Engineer: What kind of surface does the binder cover?

Analyst: A patch of helix, strands and loops, with both hydrophobic and charged side chains, on the N-terminal domain protein of RNA polymerase Rpb7 from Cryptosporidium. The structures and binding effects may be plausible, but all are computed rather than measured.

Engineer: The target sequence is: MYQIPWVVKESCVVTNEVAYHLIGKCIRSIGKLGMNKSEENSSSIQETVREMEKLSTEQLQNIRESFINKGEYDNECFELLRVKGTVQLLPNSIGNIEDSIKKYLCCFLFHYIAEFQGVWICFHKISTVNTYGYVPDCEPNGSFLVNIELKALVFKPKIGELLICRISHVSPSHVSGITYGILNVVIPMKSFKGDEYEFQKADSLAYETNTLVNKINKEKNLKVGSIIFVRIKKYNFSDSGDFISSISGQFESLID

The starting minibinder, 89 residues long, is: GLFAQMQAAVDNNDAEEAVRISAKNAKRLLAIMRKYLKEGPNLSPEQKDQVMIIFRFTDLVFDEGLKSDAYKGLSDDQKRDIKAAVEVF

The two are predicted to dock like this:
Amino acid sequence: MYQIPWVVKESCVVTNEVAYHLIGKCIRSIGKLGMNKSEENSSSIQETVREMEKLSTEQLQNIRESFINKGEYDNECFELLRVKGTVQLLPNSIGNIEDSIKKYLCCFLFHYIAEFQGVWICFHKISTVNTYGYVPDCEPNGSFLVNIELKALVFKPKIGELLICRISHVSPSHVSGITYGILNVVIPMKSFKGDEYEFQKADSLAYETNTLVNKINKEKNLKVGSIIFVRIKKYNFSDSGDFISSISGQFESLID
Amino acid sequence: GLFAQMQAAVDNNDAEEAVRISAKNAKRLLAIMRKYLKEGPNLSPEQKDQVMIIFRFTDLVFDEGLKSDAYKGLSDDQKRDIKAAVEVF
């Protein structure tokens, strides 16, 4: 896959409700690709592309479901970027350039993009700029370069902001989760008030899974699958230091 | 009002009407959109509802309106103004 760097022209913070809307729109746009009448070309490459479109749709649905109470809370971690770039398309894309661009863009979703300084969630308003296909001298496979502009929704975790997180692991020392289905969060056990929460190891008699038992209200017990608010405290960078691999957070509250 | 007209065009999936509304209101719409994007999380509940109407409306104009006969019949200045408004979001 040939990749030329993206150029960010503008950025602005958007509300979680706008982010929720944009994700929904992208799901519908990608879903229309799945109804395209291109299944007659069932090469292994075409099958791989269809599988990636399905996985992208499933991940977008998962992320969208993390926007519980879409008008009741907000943060400044979602940004809308106006972006220019160049995509390389194969000759079989000539029949539907717009759909081919969307299929290509699915390959970038849910990955950290250095030029965006964040995780690319979804895209919209794709337009072509100076639209003519040409084969670069060093690309003999007959591929075409198309200049595009689009809007990219990007997740950028920011210290002090409140995030929705689904618990994935409970241990005596910490709770782990995934925020918006995108990024790992680690919450030290001391973040949970000792007079309110108590760790209970899984057993077959009382608790089927490791649980943080709420001493006051059993309906507020925390376990794998619980949805919580977490405040961002610290970044944990990848081994290379190039991108955020996880965050450390402070427990705020359970989301019913 | 403007938002009621935009909402009605979206509800009816009426791209021709969306273009007509845009032709009359592009600069006003652009000003509103830039203000609301700048304010982001600080919008009132009413303003957040208006942002959602604007997103749905501009999507209709972008996806269908720019291909319509109503758009093709507009002056170059009107087309420029509509594109500027639709492309802010």

Mutations are always in the binder, and the best design so far is the reference. How does Met52→Ser with Phe62→Glu, both in helix 3, change binding?

Analyst: The start has no reliable pose, so its contacts are unknown. The pair leaves predicted binding about as is, and the pose stays uncertain.

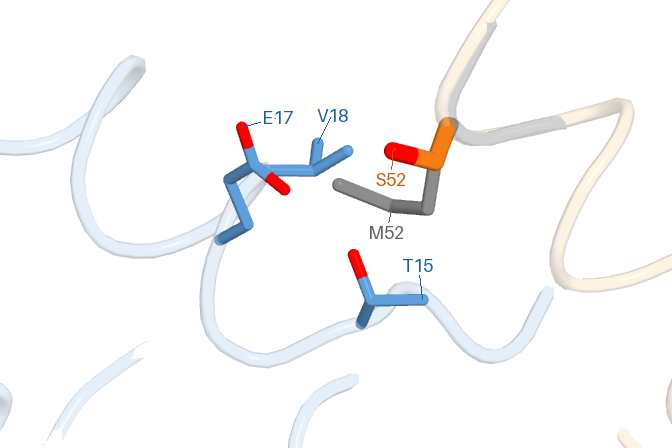
Met52→Ser near target Thr15, Glu17 and Val18, with the old binder overlaid on the new pose, the old side chain gray, the new orange and target residues blue. These views use one predicted model apiece and draw its polar contacts as dashes; only those that persist from model to model count as bonds in the text.

Engineer: Does Asp63→Arg in helix 3 with Val88→Glu in helix 5 hurt?

Analyst: Yes, it hurts predicted binding. There is no dependable pose to explain why.

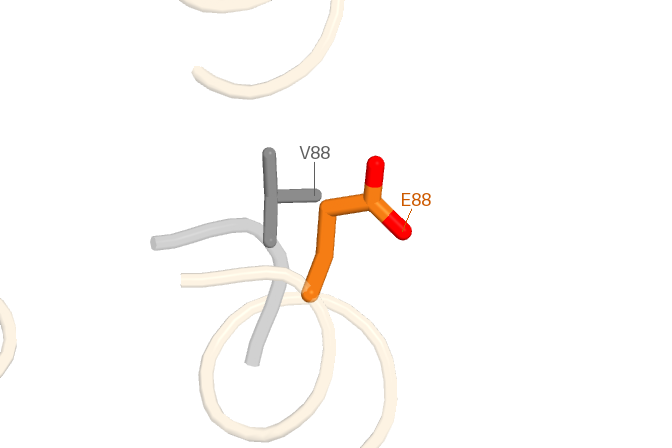
Val88→Glu, with the old binder overlaid on the new pose and no target residue near enough to draw.

Engineer: Does Pro41→Ala in a loop, with Asp63→Lys, raise, lower or preserve binding?

Analyst: It lowers predicted binding. The placement remains unclear, and neither mutation can be singled out.

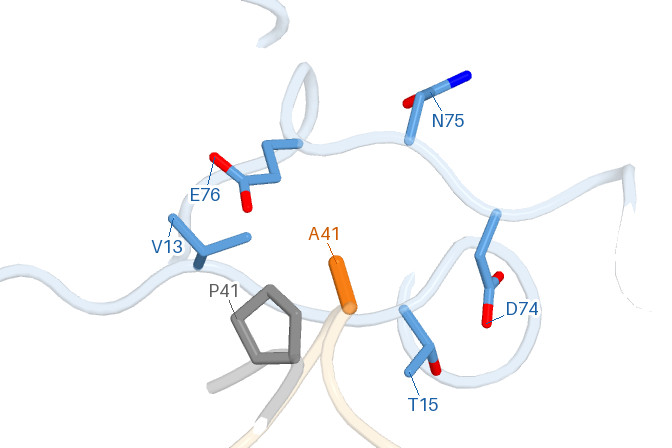
Pro41→Ala with target Val13, Thr15 and Asp74.

Engineer: What does Asp59→Asn in helix 3 do?

Analyst: Removing that charge erodes predicted binding, again without a pose to interpret.

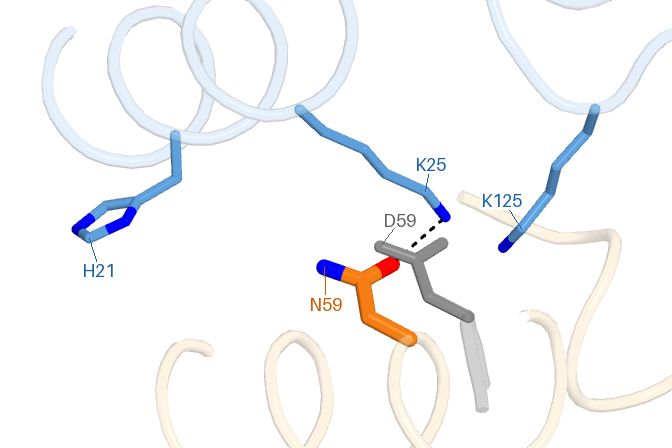
Asp59→Asn with target His21, Lys25 and Lys125.

Engineer: Does Leu37→Lys in helix 2 hurt?

Analyst: No, it is predicted to help, and this becomes the reference. A credible pose emerges, with Lys37 forming a salt bridge to target Glu10 and resting against Cys12. The charge pair probably fixes the binder's position as leucine could not, despite the like charge of nearby target Lys151.

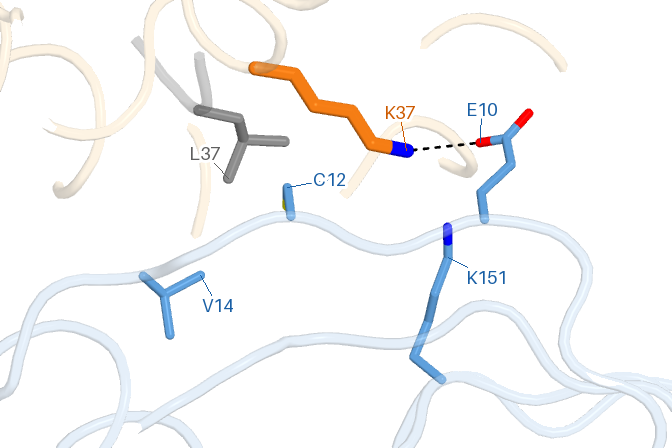
Leu37→Lys with target Glu10, Cys12 and Lys151.

Engineer: Binder Met52 now nestles against target Glu17, Val18 and His21. Does Met52→His raise, lower or preserve binding?

Analyst: It lowers predicted binding sharply, and the pose becomes unreliable. A rigid, polar ring probably cannot fit where flexible methionine does.

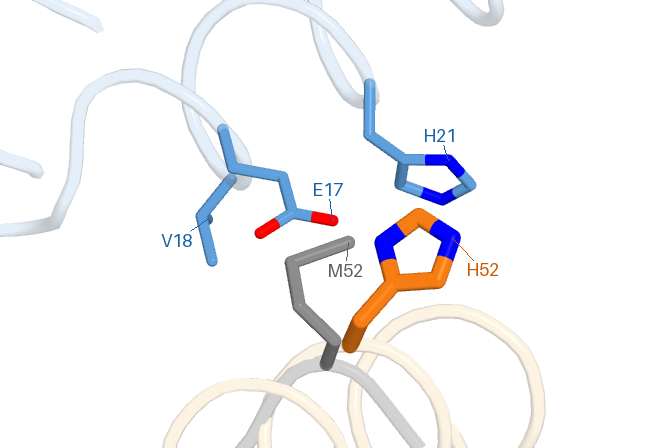
Met52→His with target Glu17, Val18 and His21.

Engineer: What happens if Met52→His comes with Asp63→Gln? Binder Asp63 has a salt bridge to target Lys25.

Analyst: Predicted binding erodes severely, with no trustworthy pose. Histidine alone was already damaging, so this trial says little about Asp63.

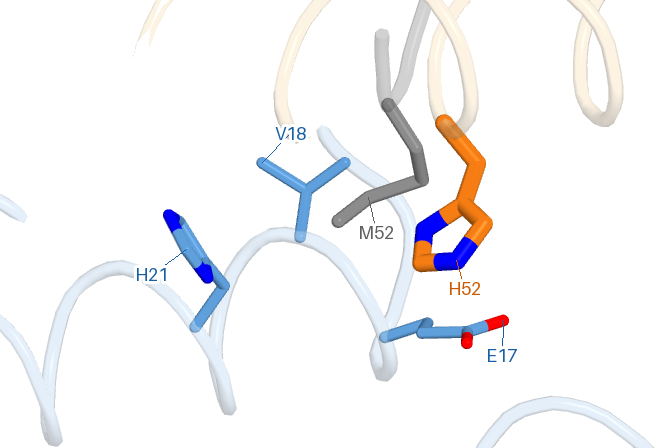
Met52→His in the double mutant, with target Glu17, Val18 and His21.

Engineer: Does Gly40→Met with Arg56→Lys hurt? The loop glycine has no steady contact, and the arginine only grazes target His21.

Analyst: No, the pair helps predicted binding, and both are carried forward. Met40 lies against target Val14, and Lys56 against target His21. Added packing is the likely reason, though either could be responsible.

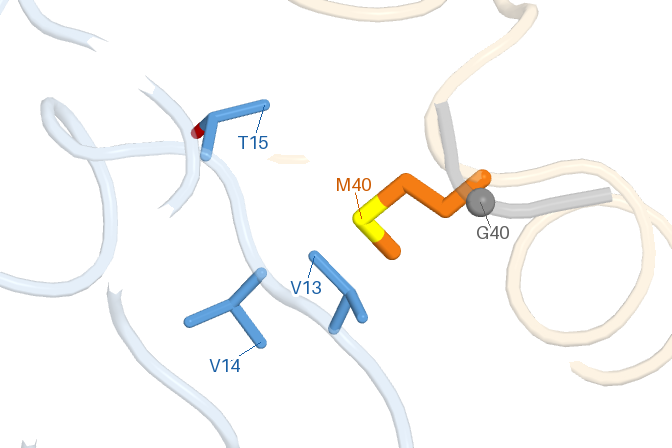
Gly40→Met with target Val13, Val14 and Thr15.

Engineer: Binder Phe62 leans on target Lys125 and Ile126. Does Phe62→Glu raise, lower or preserve binding?

Analyst: It lowers predicted binding. Glu62 bridges to target Lys125, but binder Thr58 and Asp59 lose their bonds to that lysine, and Lys56 leaves target His21. Those losses may outweigh the bridge and new packing against target Val13 and Tyr73 in this design.

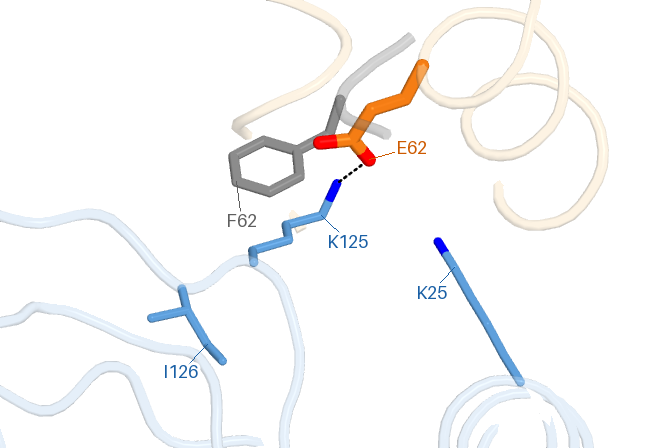
Phe62→Glu with target Lys25, Lys125 and Ile126.

Engineer: How does Met40→Val with Phe55→Tyr change binding? The methionine touches target Val14, and the phenylalanine target Val18, Leu22 and Leu80.

Analyst: It greatly erodes predicted binding. Val40 only brushes target Val13 and Val14, while Tyr55 loses target Leu22. Shorter reach or a hydroxyl in a hydrophobic patch could be to blame.

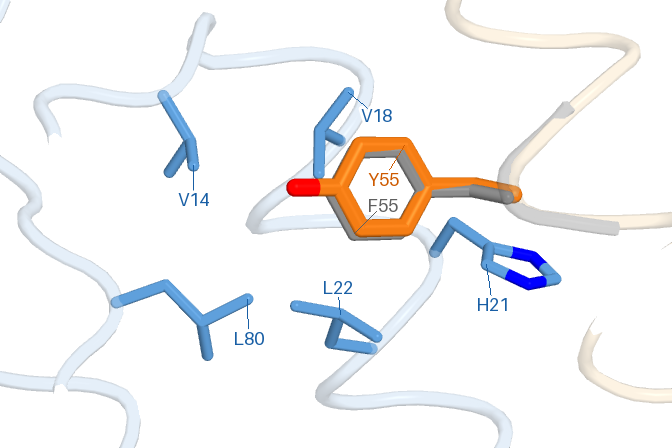
Phe55→Tyr with target Val18, Leu22 and Leu80.

Engineer: Does Phe55→Leu alone, on that same patch, hurt?

Analyst: No, predicted binding is essentially unchanged, and the reference stays. Leu55 contacts target Val18 and His21, while binder Thr58 loses its hydrogen bond to target Lys125. An aromatic ring seems dispensable here.

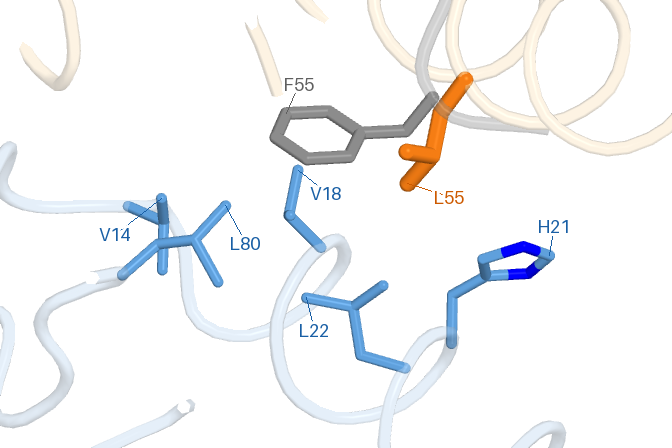
Phe55→Leu with target Val18, His21, Leu22 and Leu80.

Engineer: Does Met52→Ser with Asp59→Met raise, lower or preserve binding? Met52 sits on the target helix, while Asp59 hydrogen-bonds to target His21, touches Lys25 and bridges to Lys125.

Analyst: It lowers predicted binding steeply, leaving no reliable pose. Lost packing and lost polar bonds may both matter. Ser52 appeared harmless in the first trial, but there was no settled pose to lose then.

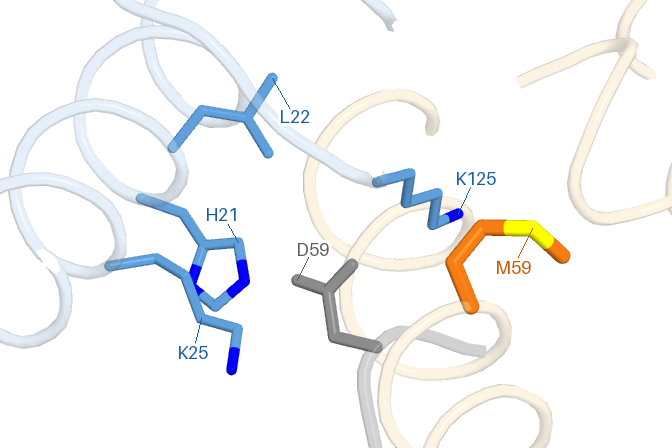
Asp59→Met, overlaid on the earlier design's pose, with target His21, Lys25 and Lys125.

Engineer: Binder Val86 makes a backbone hydrogen bond to target Lys125. What does Val86→Trp do?

Analyst: It erodes predicted binding. Trp86 keeps the bond and presses against that lysine, but binder Thr58 and Asp59 lose their bonds to it, and Lys56 loses target His21. The bulky ring may disturb its surroundings.

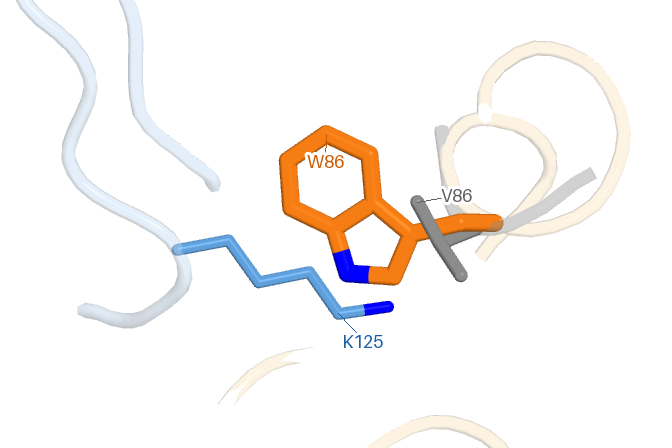
Val86→Trp with target Lys125.

Engineer: Does combining Phe55→Leu and Phe62→Glu hurt? One ring contacts target Val18, Leu22 and Leu80, the other Lys125 and Ile126.

Analyst: No, it helps predicted binding, and both join the reference. Leu55 meets target Val18 and His21, and Glu62 now bridges to both target Lys25 and Lys125. Binder Met40 and Pro41 gain packing, although the contacts lost with Glu62 alone are lost again. Separately, these mutations were neutral and harmful, so perhaps the smaller leucine lets the helix settle where glutamate reaches both lysines.

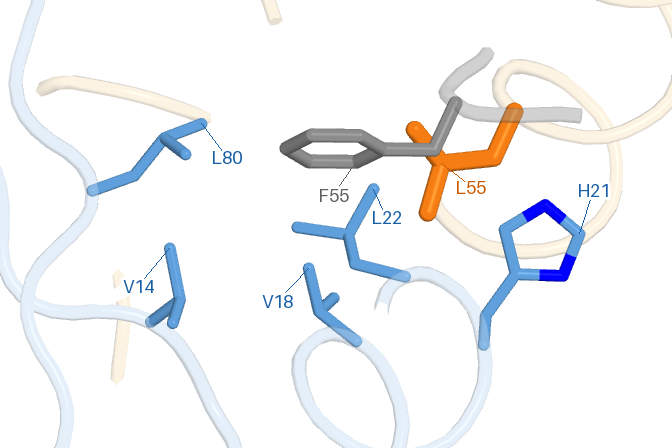
Phe55→Leu in the double mutant, with target Val18, His21, Leu22 and Leu80.

Engineer: Does Lys37→Ile with Met52→Leu raise, lower or preserve binding? The lysine engages target Glu10 and Cys12, the methionine Glu17, Val18 and His21.

Analyst: It lowers predicted binding greatly. Ile37 has no salt bridge and scarcely reaches target Cys12, while Leu52 keeps only target Glu17. Elsewhere, a backbone bond to target Lys125 appears, but one to Lys151 goes, as does Met40's contact with target Thr15. Both branched replacements probably lack the reach, and isoleucine also the charge.

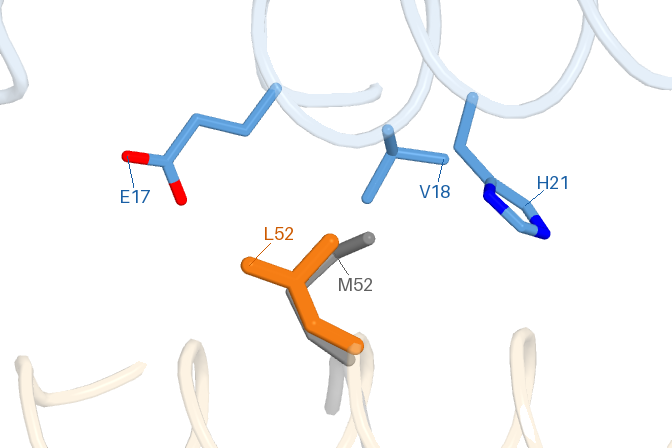
Met52→Leu with target Glu17, Val18 and His21.

Engineer: In this reference, binder Val86 only skims target Lys125. How does Val86→Leu change binding?

Analyst: It boosts predicted binding and is kept. Leu86 makes a backbone hydrogen bond to target Lys125, though Met40 loses target Val18. Leucine's side chain cannot form that bond, so it may help position the backbone without tryptophan's bulk.

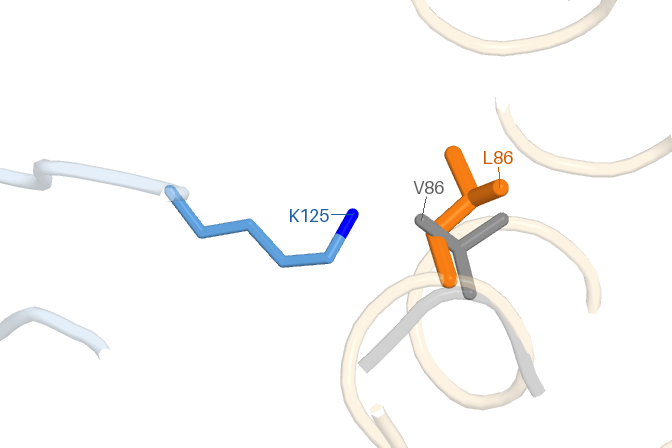
Val86→Leu with target Lys125.

Engineer: Does Glu62→Met with Glu87→Gln hurt? Glu62 pairs with target Lys25 and Lys125, and Glu87 has a backbone hydrogen bond to target Lys151.

Analyst: Yes, it badly hurts predicted binding. Neither new residue holds a steady contact, and the pose shifts, separating binder Pro41 from target Val13 and binder Lys48 from target Asp74. Removing two negative charges near target lysines is a plausible cause.

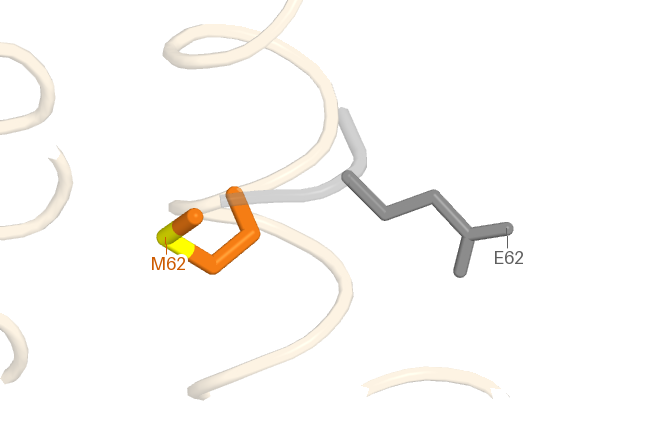
Glu62→Met, with the old binder overlaid on the new pose and no target residue near enough to draw.

Engineer: Which design ranks best overall?

Analyst: The one carrying Leu37→Lys, Gly40→Met, Phe55→Leu, Arg56→Lys, Phe62→Glu and Val86→Leu. It is predicted to bind far better than the start, with a confidently modelled interface.

Its sequence is: GLFAQMQAAVDNNDAEEAVRISAKNAKRLLAIMRKYKKEMPNLSPEQKDQVMIILKFTDLVEDEGLKSDAYKGLSDDQKRDIKAALEVF

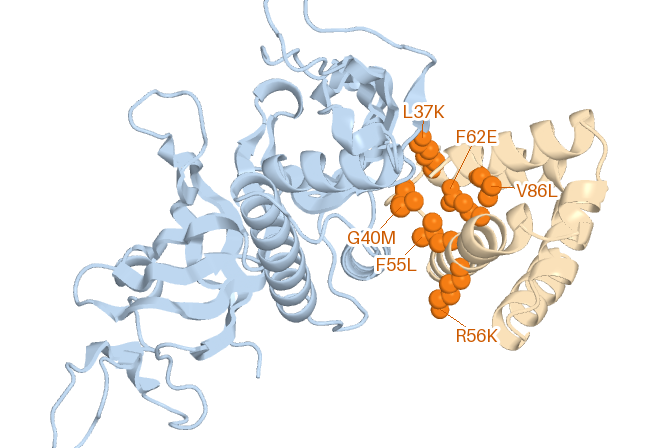
The whole final complex, with the target pale blue, the binder pale orange and side chains that differ from the start as orange spheres.

Engineer: So what does this target want from a binder?

Analyst: The predictions favor hydrophobic packing bordered by complementary charges. Binder Met52 and Leu55 cover target Val18 and His21, while Met40 and Pro41 cover target Val13 through Thr15. Around them, binder Lys37 and Lys48 pair with target Glu10 and Asp74, and binder Asp59 and Glu62 pair with target Lys25. Glu62 also reaches target Lys125, but helps only alongside Leu55 in these trials. Binder residues 86 to 88 add backbone hydrogen bonds to target Lys125 and Lys151, with leucine preferred at 86.

The predictions disfavor histidine at 52, asparagine at 59 and tryptophan at 86. They also disfavor the paired mutations that replace Met40, Met52 or Lys37, or strip the acids at 62 and 87, though the blame within each pair is less certain.